Let's begin with a nanobody and the way it sits on its target, a gamma carbonic anhydrase family protein. Every structure here is a prediction, and every binding outcome is inferred from those structures, with nothing measured.

Here is the target: MIFPFKNKKPRIHPSAFVALGAQVIGDVKLDKGVSVWFSSVLRGDIAAIRVGEGTNIQDGCVIHVDADKPCVLKKWIVMGHQATAHACTVEDGVLIGIGARILSGAHVGAYSLIGAGALVLENARIPERSLVLGVPGRVARRLTSREVAAQISAARRYVALAAVYKKYLG

And here is the starting nanobody: QVQLVESGGGLVQVGGSLRLSCVVSGSDVDIFIIGWYRQAPGKRREMVADIFTKGSTEYAGSVKGRFTISRDNAKKTSYLQMNNVKPEDTGVYYCRLVSFYNYWGQGTQVTVSS

Co-folded model of the target and the binder:
């Protein structure tokens, strides 16, 4: 369901896919090729949510904000099933693992991999190309170019898959 | 459409130097990685060097310290400076662009003569 909050309504590029059962509320912008999958909640009520080109928000994800702290997901991000992004900034080509949590004020540098179930604490600054594991999340190593290319390929596959779903589910 | 055109290949003597260029042209696309790969006869294509949009680099162990990758964003060009070349550096060198899709150039032959 897509609906406004106060005088702000979602702005969704025509090529974007929003699955049945996903909730997109208020000041949310979804750029071209974005997909929001089943049962995800993007609630842009007290600040903005911005989702860049080609990013996928997989099933059961939650994106929320804080007062004066928007949530910004840049381009070609993979946000794995049941992950949470809360009032944070995530740069291009990041993979957010299944069930990972990224807390308010965190900044995740480009091409990083947040491991499944990892917890990125408030105001954390994750350098680019970082593999982050654990609770609390810690940088374990740098990613190779091959690993980064694989992450981008995963985002591309989701764009293609979303186009198939959009054709059949409308 | 995105096109990658390599140049600068040729014959080089052992211990010599050669500079390869890759020009990216066509549609405006997000570029994450520009890299160089090579393929010797009977071998699989292998990574030589990669440069990320923000300037960080990665090299194959066999070329580290001898080869340098760089980019000129204004010219949409990547360079591979090959120094102190060895016979095992012989092969076809391909430019690769990692964007939304992977793009490859046609390749340029480098032959190291003993």
């Amino acid at each position: 369901m897509i609906f406004p909050f106060k005088n702000k309504k979602p702005r969704i590029h025509p090529s974007a896919f929003v699955a049945l059962g996903a909730q997109v509320i208020g000041d949310v912008k979804l750029d071209k090729g974005v997909s929001v999958w089943f049962s995800s909640v993007l609630r842009g009520d007290i600040a903005a949510i911005r989702v860049g080109e080609g990013t996928n928000i997989q099933d059961g994800c939650v994106i929320h904000v804080d007062a004066d702290k928007p949530c910004v997901l840049k381009k070609w991000i993979v946000m794995g099933h049941q992950a949470t992004a809360h009032a944070c900034t995530v740069e291009d080509g990041v993979l957010i693992g299944i069930g990972a949590r990224i807390l308010s004020g965190a900044h995740v540098g480009a091409y990083s991999l947040i491991g499944a179930g990892a917890l990125v604490l408030e105001n954390a600054r994750i350098p680019e190309r970082s593999l982050v594991l654990g609770v609390p999340g810690r940088v374990a190593r740098r990613l190779t170019s091959r690993e980064v290319a694989a992450q981008i390929s995963a985002a591309r596959r989701y764009v293609a898959l979303a186009a198939v779903y959009k054709k059949y589910l409308g | 459409q995105v096109q990658l055109v390599e140049s600068g290949g040729g014959l080089v003597q052992v211990g010599g130097s050669l500079r390869l260029s890759c020009v990216v042209s066509g549609s405006d696309v997000d570029i994450f990685i520009i890299g160089w790969y090579r393929q010797a006869p009977g071998k699989r294509r292998e990574m030589v060097a990669d440069i990320f949009t923000k300037g960080s680099t990665e090299y194959a162990g066999s070329v580290k310290g001898r080869f340098t990758i760089s980019r000129d964003n204004a010219k949409k060009t990547s360079y591979l400076q090959m120094n102190n070349v060895k016979p095992e550096d012989t092969g076809v060198y391909y430019c690769r662009l990692v964007s939304f899709y992977n793009y490859w150039g046609q390749g340029t032959q480098v032959t190291v003569s003993s």

Numbering runs sequentially along each chain, with no antibody scheme. In the binder's CDR1, D30 forms a salt bridge with target K75, F32 rests against W76, Y111 and I152, and I33 meets S145 and V148. In CDR2, F52 lies against target Y111, R129, S145 and V148, D50 and E58 hydrogen-bond to S145, and E58 also pairs with R129. CDR3 lies along a target helix, with binder V98 on A149, and F100 and Y101 on R156.

Each mutant changes the best design so far, which we'll call the incumbent.

## Mutant 1: D50S+F100Y

With D50S+F100Y, predicted binding comes out about equal to the incumbent's. Serine keeps the hydrogen bond to target S145, though it loses the aspartate's close packing. Tyrosine still meets target W76 and R156 but lets go of V159, and binder E58 loses its salt bridge. Either these losses matter little or the changes offset each other. We keep neither.

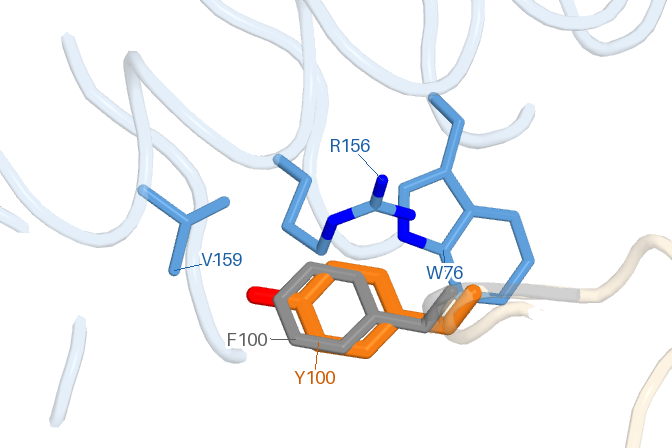
F100Y beside target W76, R156 and V159, with the old side chain gray, the new one orange and target residues blue. Dashes in these pictures mark polar contacts in a single prediction; a bond that most other predictions lack is treated as absent in the text.

## Mutant 2: E58Q

The E58Q variant is predicted to bind less avidly than the incumbent, so the glutamate stays. Glutamine still reaches target T144 and the backbone of S145, but loses the R129 salt bridge and the grip on the S145 side chain. The shapes are alike, which suggests that a charged carboxylate is the better hydrogen-bond acceptor here.

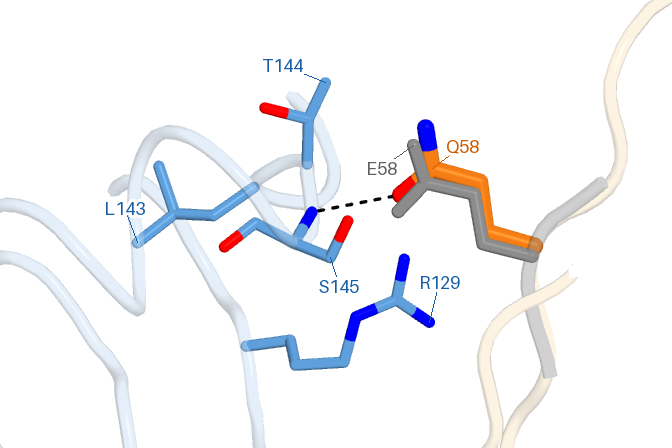
E58Q with target R129, L143, T144 and S145.

## Mutant 3: D50Y

The D50Y variant is one to drop, with far worse predicted binding. The short aspartate sits snugly against target S145, whereas with tyrosine the complex cannot be placed reliably. We have no new contacts to read, but a large ring probably doesn't fit.

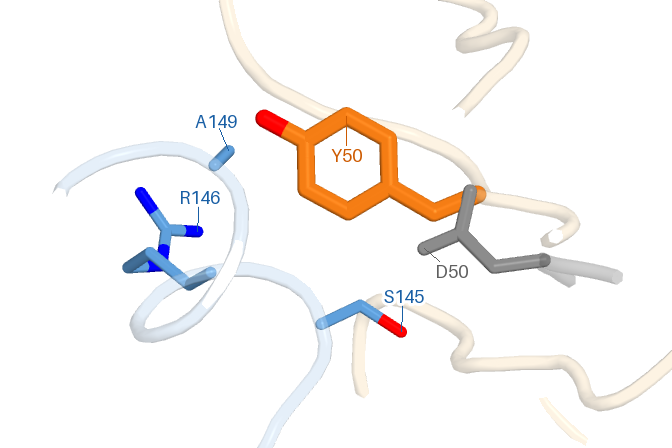
D50Y with target S145, R146 and A149.

## Mutant 4: V98W

Now look at V98W: the prediction is sharply reduced binding, and we set it aside. Valine rests on target A149, a small residue that lets the helix come close. Tryptophan yields no trustworthy arrangement, plausibly because its bulk holds the surfaces apart.

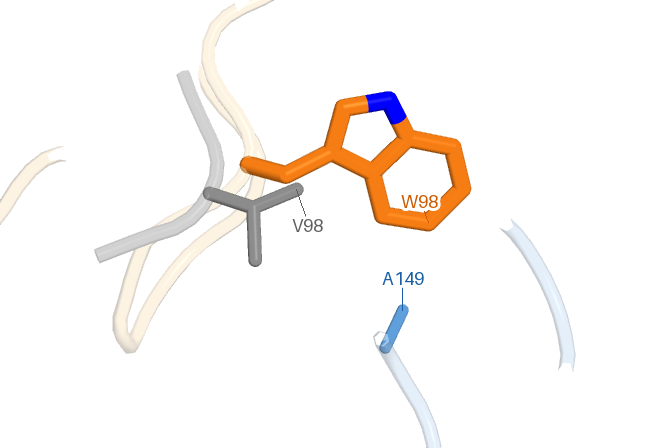
V98W with target A149.

## Mutant 5: I34L+K54G

If we make I34L+K54G, binding is expected to improve, and this becomes the incumbent. Position 34 in CDR1 has no steady target contact before or after, and position 54 in CDR2 only grazes target E128 either way. Binder E58 even loses its salt bridge to R129, so the contacts don't explain the gain. Glycine might ease the loop's turn, or leucine might settle the core, but we can't separate them.

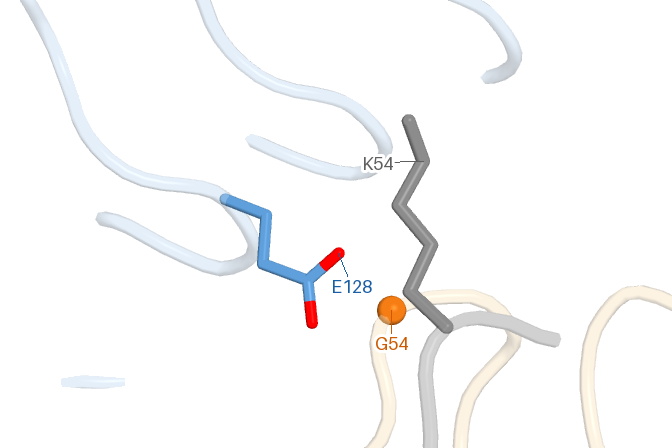
K54G with target E128.

## Mutant 6: T53I

Versus the incumbent, T53I is predicted to be the weaker binder, so we leave it. Threonine in CDR2 hydrogen-bonds to target Y111 and nestles against it. Isoleucine has no hydroxyl and makes only glancing contact, which suggests that the polar bond matters more than added hydrophobic surface.

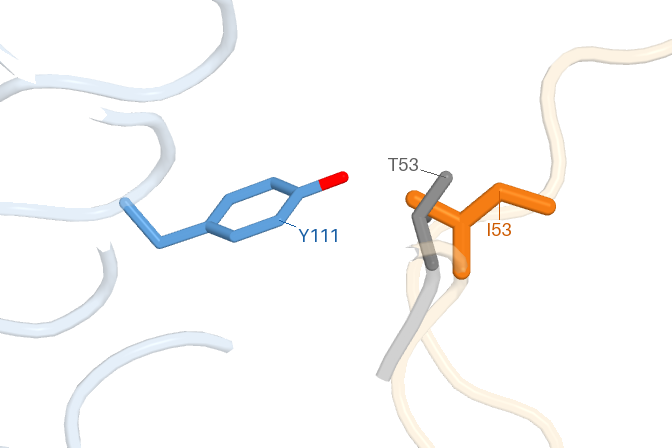
T53I with target Y111.

## Mutant 7: E58H

With E58H, predicted binding comes out far weaker, and again the glutamate stays. Even without its salt bridge, it touches target T144 and hydrogen-bonds to the side chain and backbone of S145. Histidine leaves the binding mode uncertain. Presumably a shorter, rigid ring cannot stand in for the carboxylate.

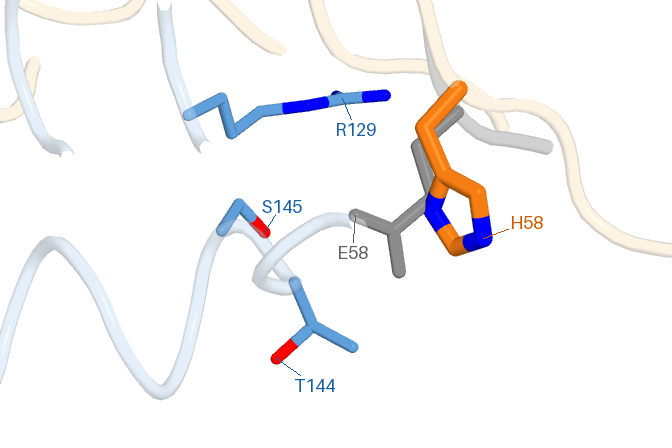
E58H with target R129, T144 and S145.

## Mutant 8: F52W

The F52W variant is expected to bind far less avidly, so we keep phenylalanine. Its ring lies among target Y111, R129, S145 and V148, bridging loops and helix. With tryptophan, no dependable pose emerges. Both are aromatic, so the likely trouble is size in a space already well filled.

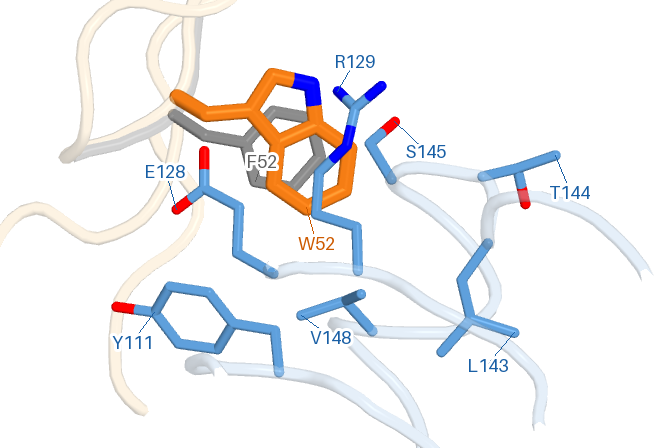
F52W with target Y111, E128, R129, L143, T144, S145 and V148.

## Mutant 9: Y101R

The Y101R variant brings no predicted gain or loss, so the incumbent stands. Tyrosine leans on target R156, while arginine finds no steady partner. Elsewhere, binder D30 loses its bonds to K75 and W76, and F100 its backbone bond to R156. In exchange, F100 reaches I152, and the S56 backbone bonds to E128. The tyrosine seems dispensable when other contacts can shift.

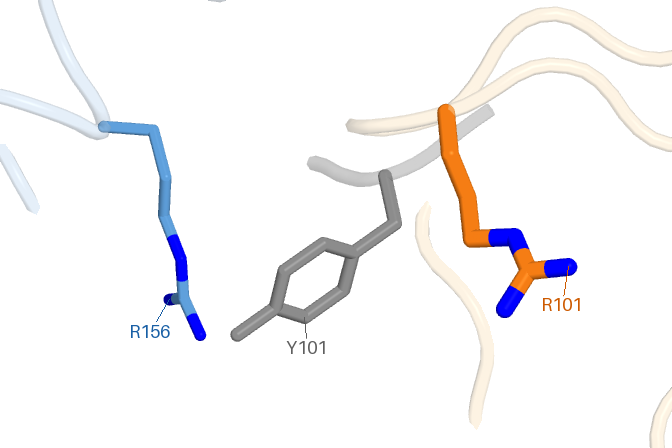
Y101R with target R156.

## Mutant 10: I33L

Take I33L next: the prediction is reduced binding, and we don't keep it. Isoleucine touches target S145 and V148, whereas leucine reaches only S145. The side chains are the same size, so the position of the branch probably decides whether V148 gets a hydrophobic partner.

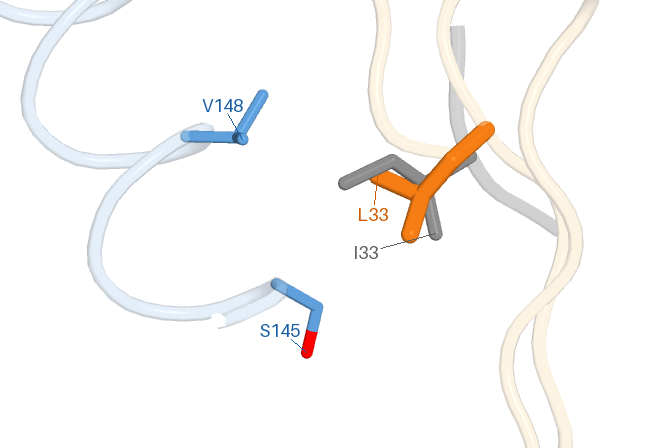
I33L with target S145 and V148.

## Mutant 11: T53S

If we make T53S, binding is predicted to improve, and we have a new incumbent. Serine keeps the hydrogen bond to target Y111 and gives up threonine's packing against it. Recall that isoleucine loses that bond and fares worse. Together they suggest that the hydroxyl does the work, and that it sits more easily without a methyl beside it.

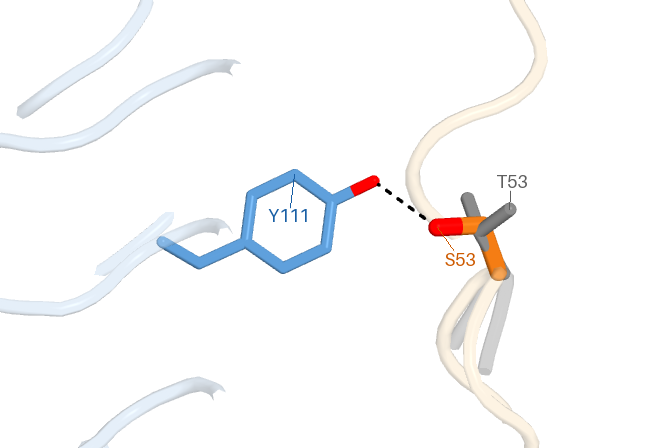
T53S with target Y111.

## Mutant 12: F100V

Versus the incumbent, F100V is expected to be the stronger binder, and we carry it forward. Valine gives up target V159 but still meets W76 and R156, and keeps the backbone hydrogen bond to R156. Binder D30 loses its bond to W76, while S56 settles against target E128 and gains a backbone bond to it. Perhaps a smaller residue in CDR3 lets CDR2 seat more closely.

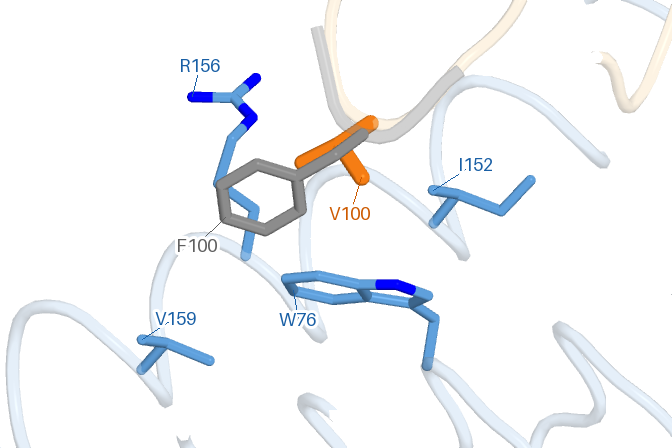
F100V with target W76, I152, R156 and V159.

## Mutant 13: D50S

With D50S alone, predicted binding comes out about equal to the incumbent's, and we stay with aspartate. As before, serine keeps the hydrogen bond to target S145 and loses the packing. It appears that this position can do without a negative charge.

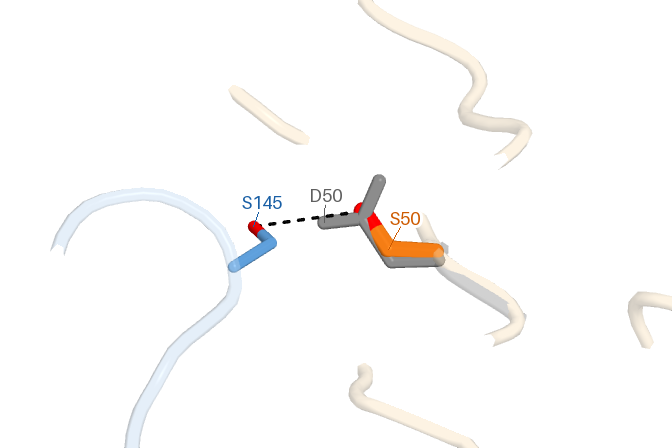
D50S with target S145.

## Mutant 14: S56N

The S56N variant is predicted to bind less avidly, so serine stays. Serine lies against target E128 and hydrogen-bonds to both E128 and R129. Asparagine only brushes them, and neighboring binder T57 loses its backbone bond to R129. The larger amide, although polar, seems to nudge this stretch of CDR2 away from the target loop.

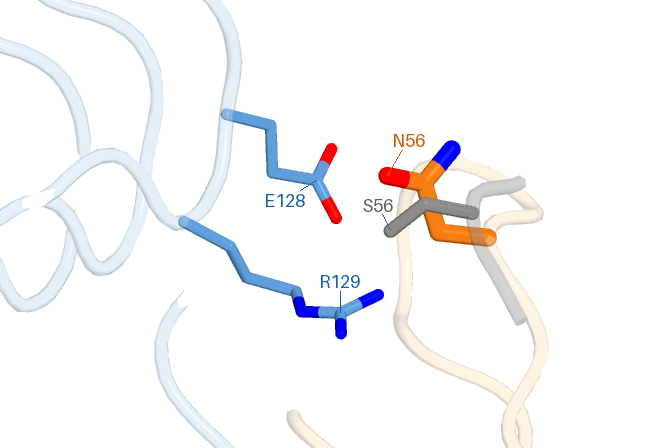
S56N with target E128 and R129.

## Mutant 15: S56W+Y101Q

The S56W+Y101Q variant is predicted to bind far worse, and we drop it. Tryptophan leans on target R129 but loses serine's hydrogen bonds, and glutamine scarcely reaches R156. Binder G54 and T57 lose their backbone bonds to E128 and R129, and F32 comes off target D92. The earlier mutants at these positions make crowding at 56 the likelier cause, though this pair cannot establish it.

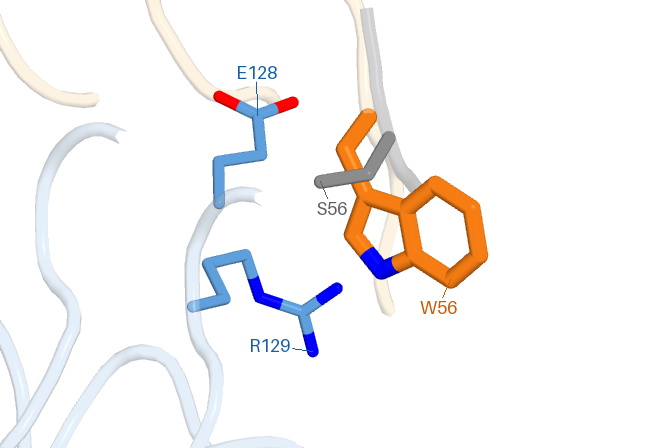
S56W with target E128 and R129.

## Mutant 16: D30K+G54N

Consider D30K+G54N: the prediction is greatly reduced binding, so neither change is kept. Aspartate pairs with target K75 while sitting near the like-charged E53. Lysine finds a salt bridge to target D92, but now faces the positive K75. Asparagine hydrogen-bonds to E128, yet glycine's backbone bond to it is lost. Binder S56 also loosens from E128, and F32 leaves D92. Charge repulsion, a disturbed CDR2 turn, or both could be responsible.

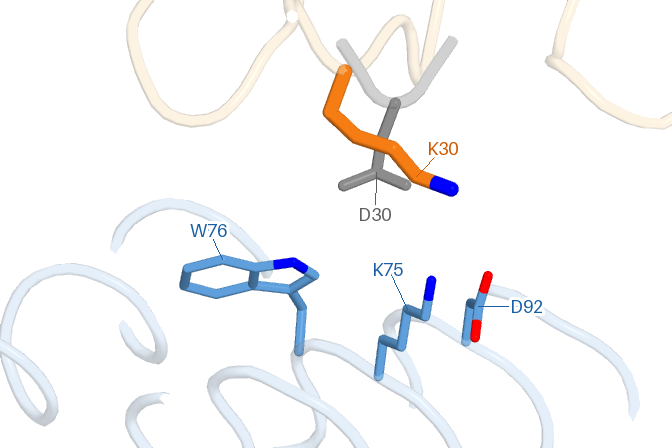
D30K with target K75, W76 and D92.

## Mutant 17: D50N+T57N

If we make D50N+T57N, binding is expected to stay about the same, and the incumbent remains. N50 keeps both the hydrogen bond and the packing at target S145, and binder E58 gains a little contact there. N57 keeps the bond to target R129, which is made through the backbone and so plausibly tolerates a different side chain.

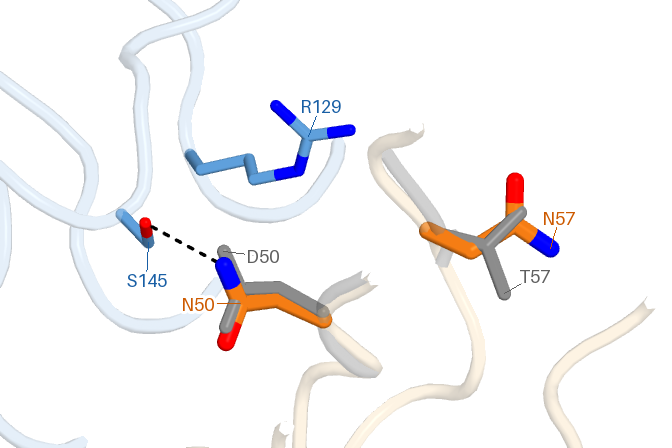
D50N+T57N with target R129 and S145.

## Mutant 18: V100Y

Versus the incumbent, V100Y is predicted to be a much weaker binder, so valine stays. Tyrosine meets the same target residues, W76 and R156, and keeps the backbone bond, so the contacts don't explain the drop. In the first mutant, tyrosine looks harmless, but there it replaces another ring and comes with D50S. Here the comparison is with valine, and extra bulk may undo the closer seating.

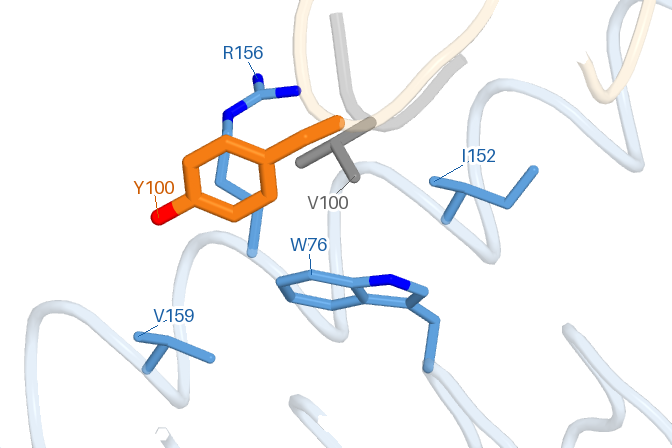
V100Y with target W76, I152, R156 and V159.

## What the target wants

The best design is mutant 12, which carries I34L+T53S+K54G+F100V. It is predicted to bind far better than the start, with a confidently modelled interface.

Here is its sequence: QVQLVESGGGLVQVGGSLRLSCVVSGSDVDIFILGWYRQAPGKRREMVADIFSGGSTEYAGSVKGRFTISRDNAKKTSYLQMNNVKPEDTGVYYCRLVSVYNYWGQGTQVTVSS

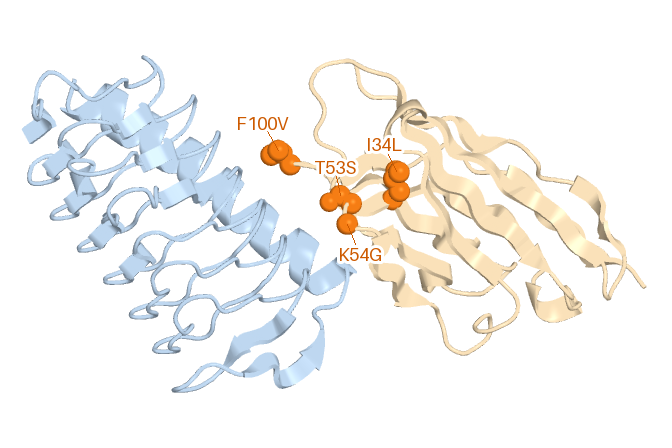
The final complex, with the target pale blue, the binder pale orange and side chains that differ from the start shown as orange spheres.

The predictions favor a close fit around target S145, V148 and A149. That means isoleucine at binder position 33, phenylalanine at 52, a compact residue such as valine at 98, and glutamate at 58 to hydrogen-bond with S145. Position 50 accepts a small polar side chain, charged or not.

Along target Y111, E128 and R129, they favor serines at binder positions 53 and 56, with the backbone at 54 and 57 close enough to hydrogen-bond. Glycine at 54 and leucine at 34 are supported only as a pair. Against target W76 and R156, valine at 100 is preferred to an aromatic ring, while 101 looks more forgiving. Binder F32 and D30 hold the CDR1 edge in the model, though neither is tested alone.

Above all, the predictions warn against added bulk: tyrosine at 50 or 100, tryptophan at 52 or 98, and larger residues at 56. They also disfavor losing the hydroxyl at 53 or the carboxylate at 58. This target appears to want a snug fit, with small polar groups placed where they can bond.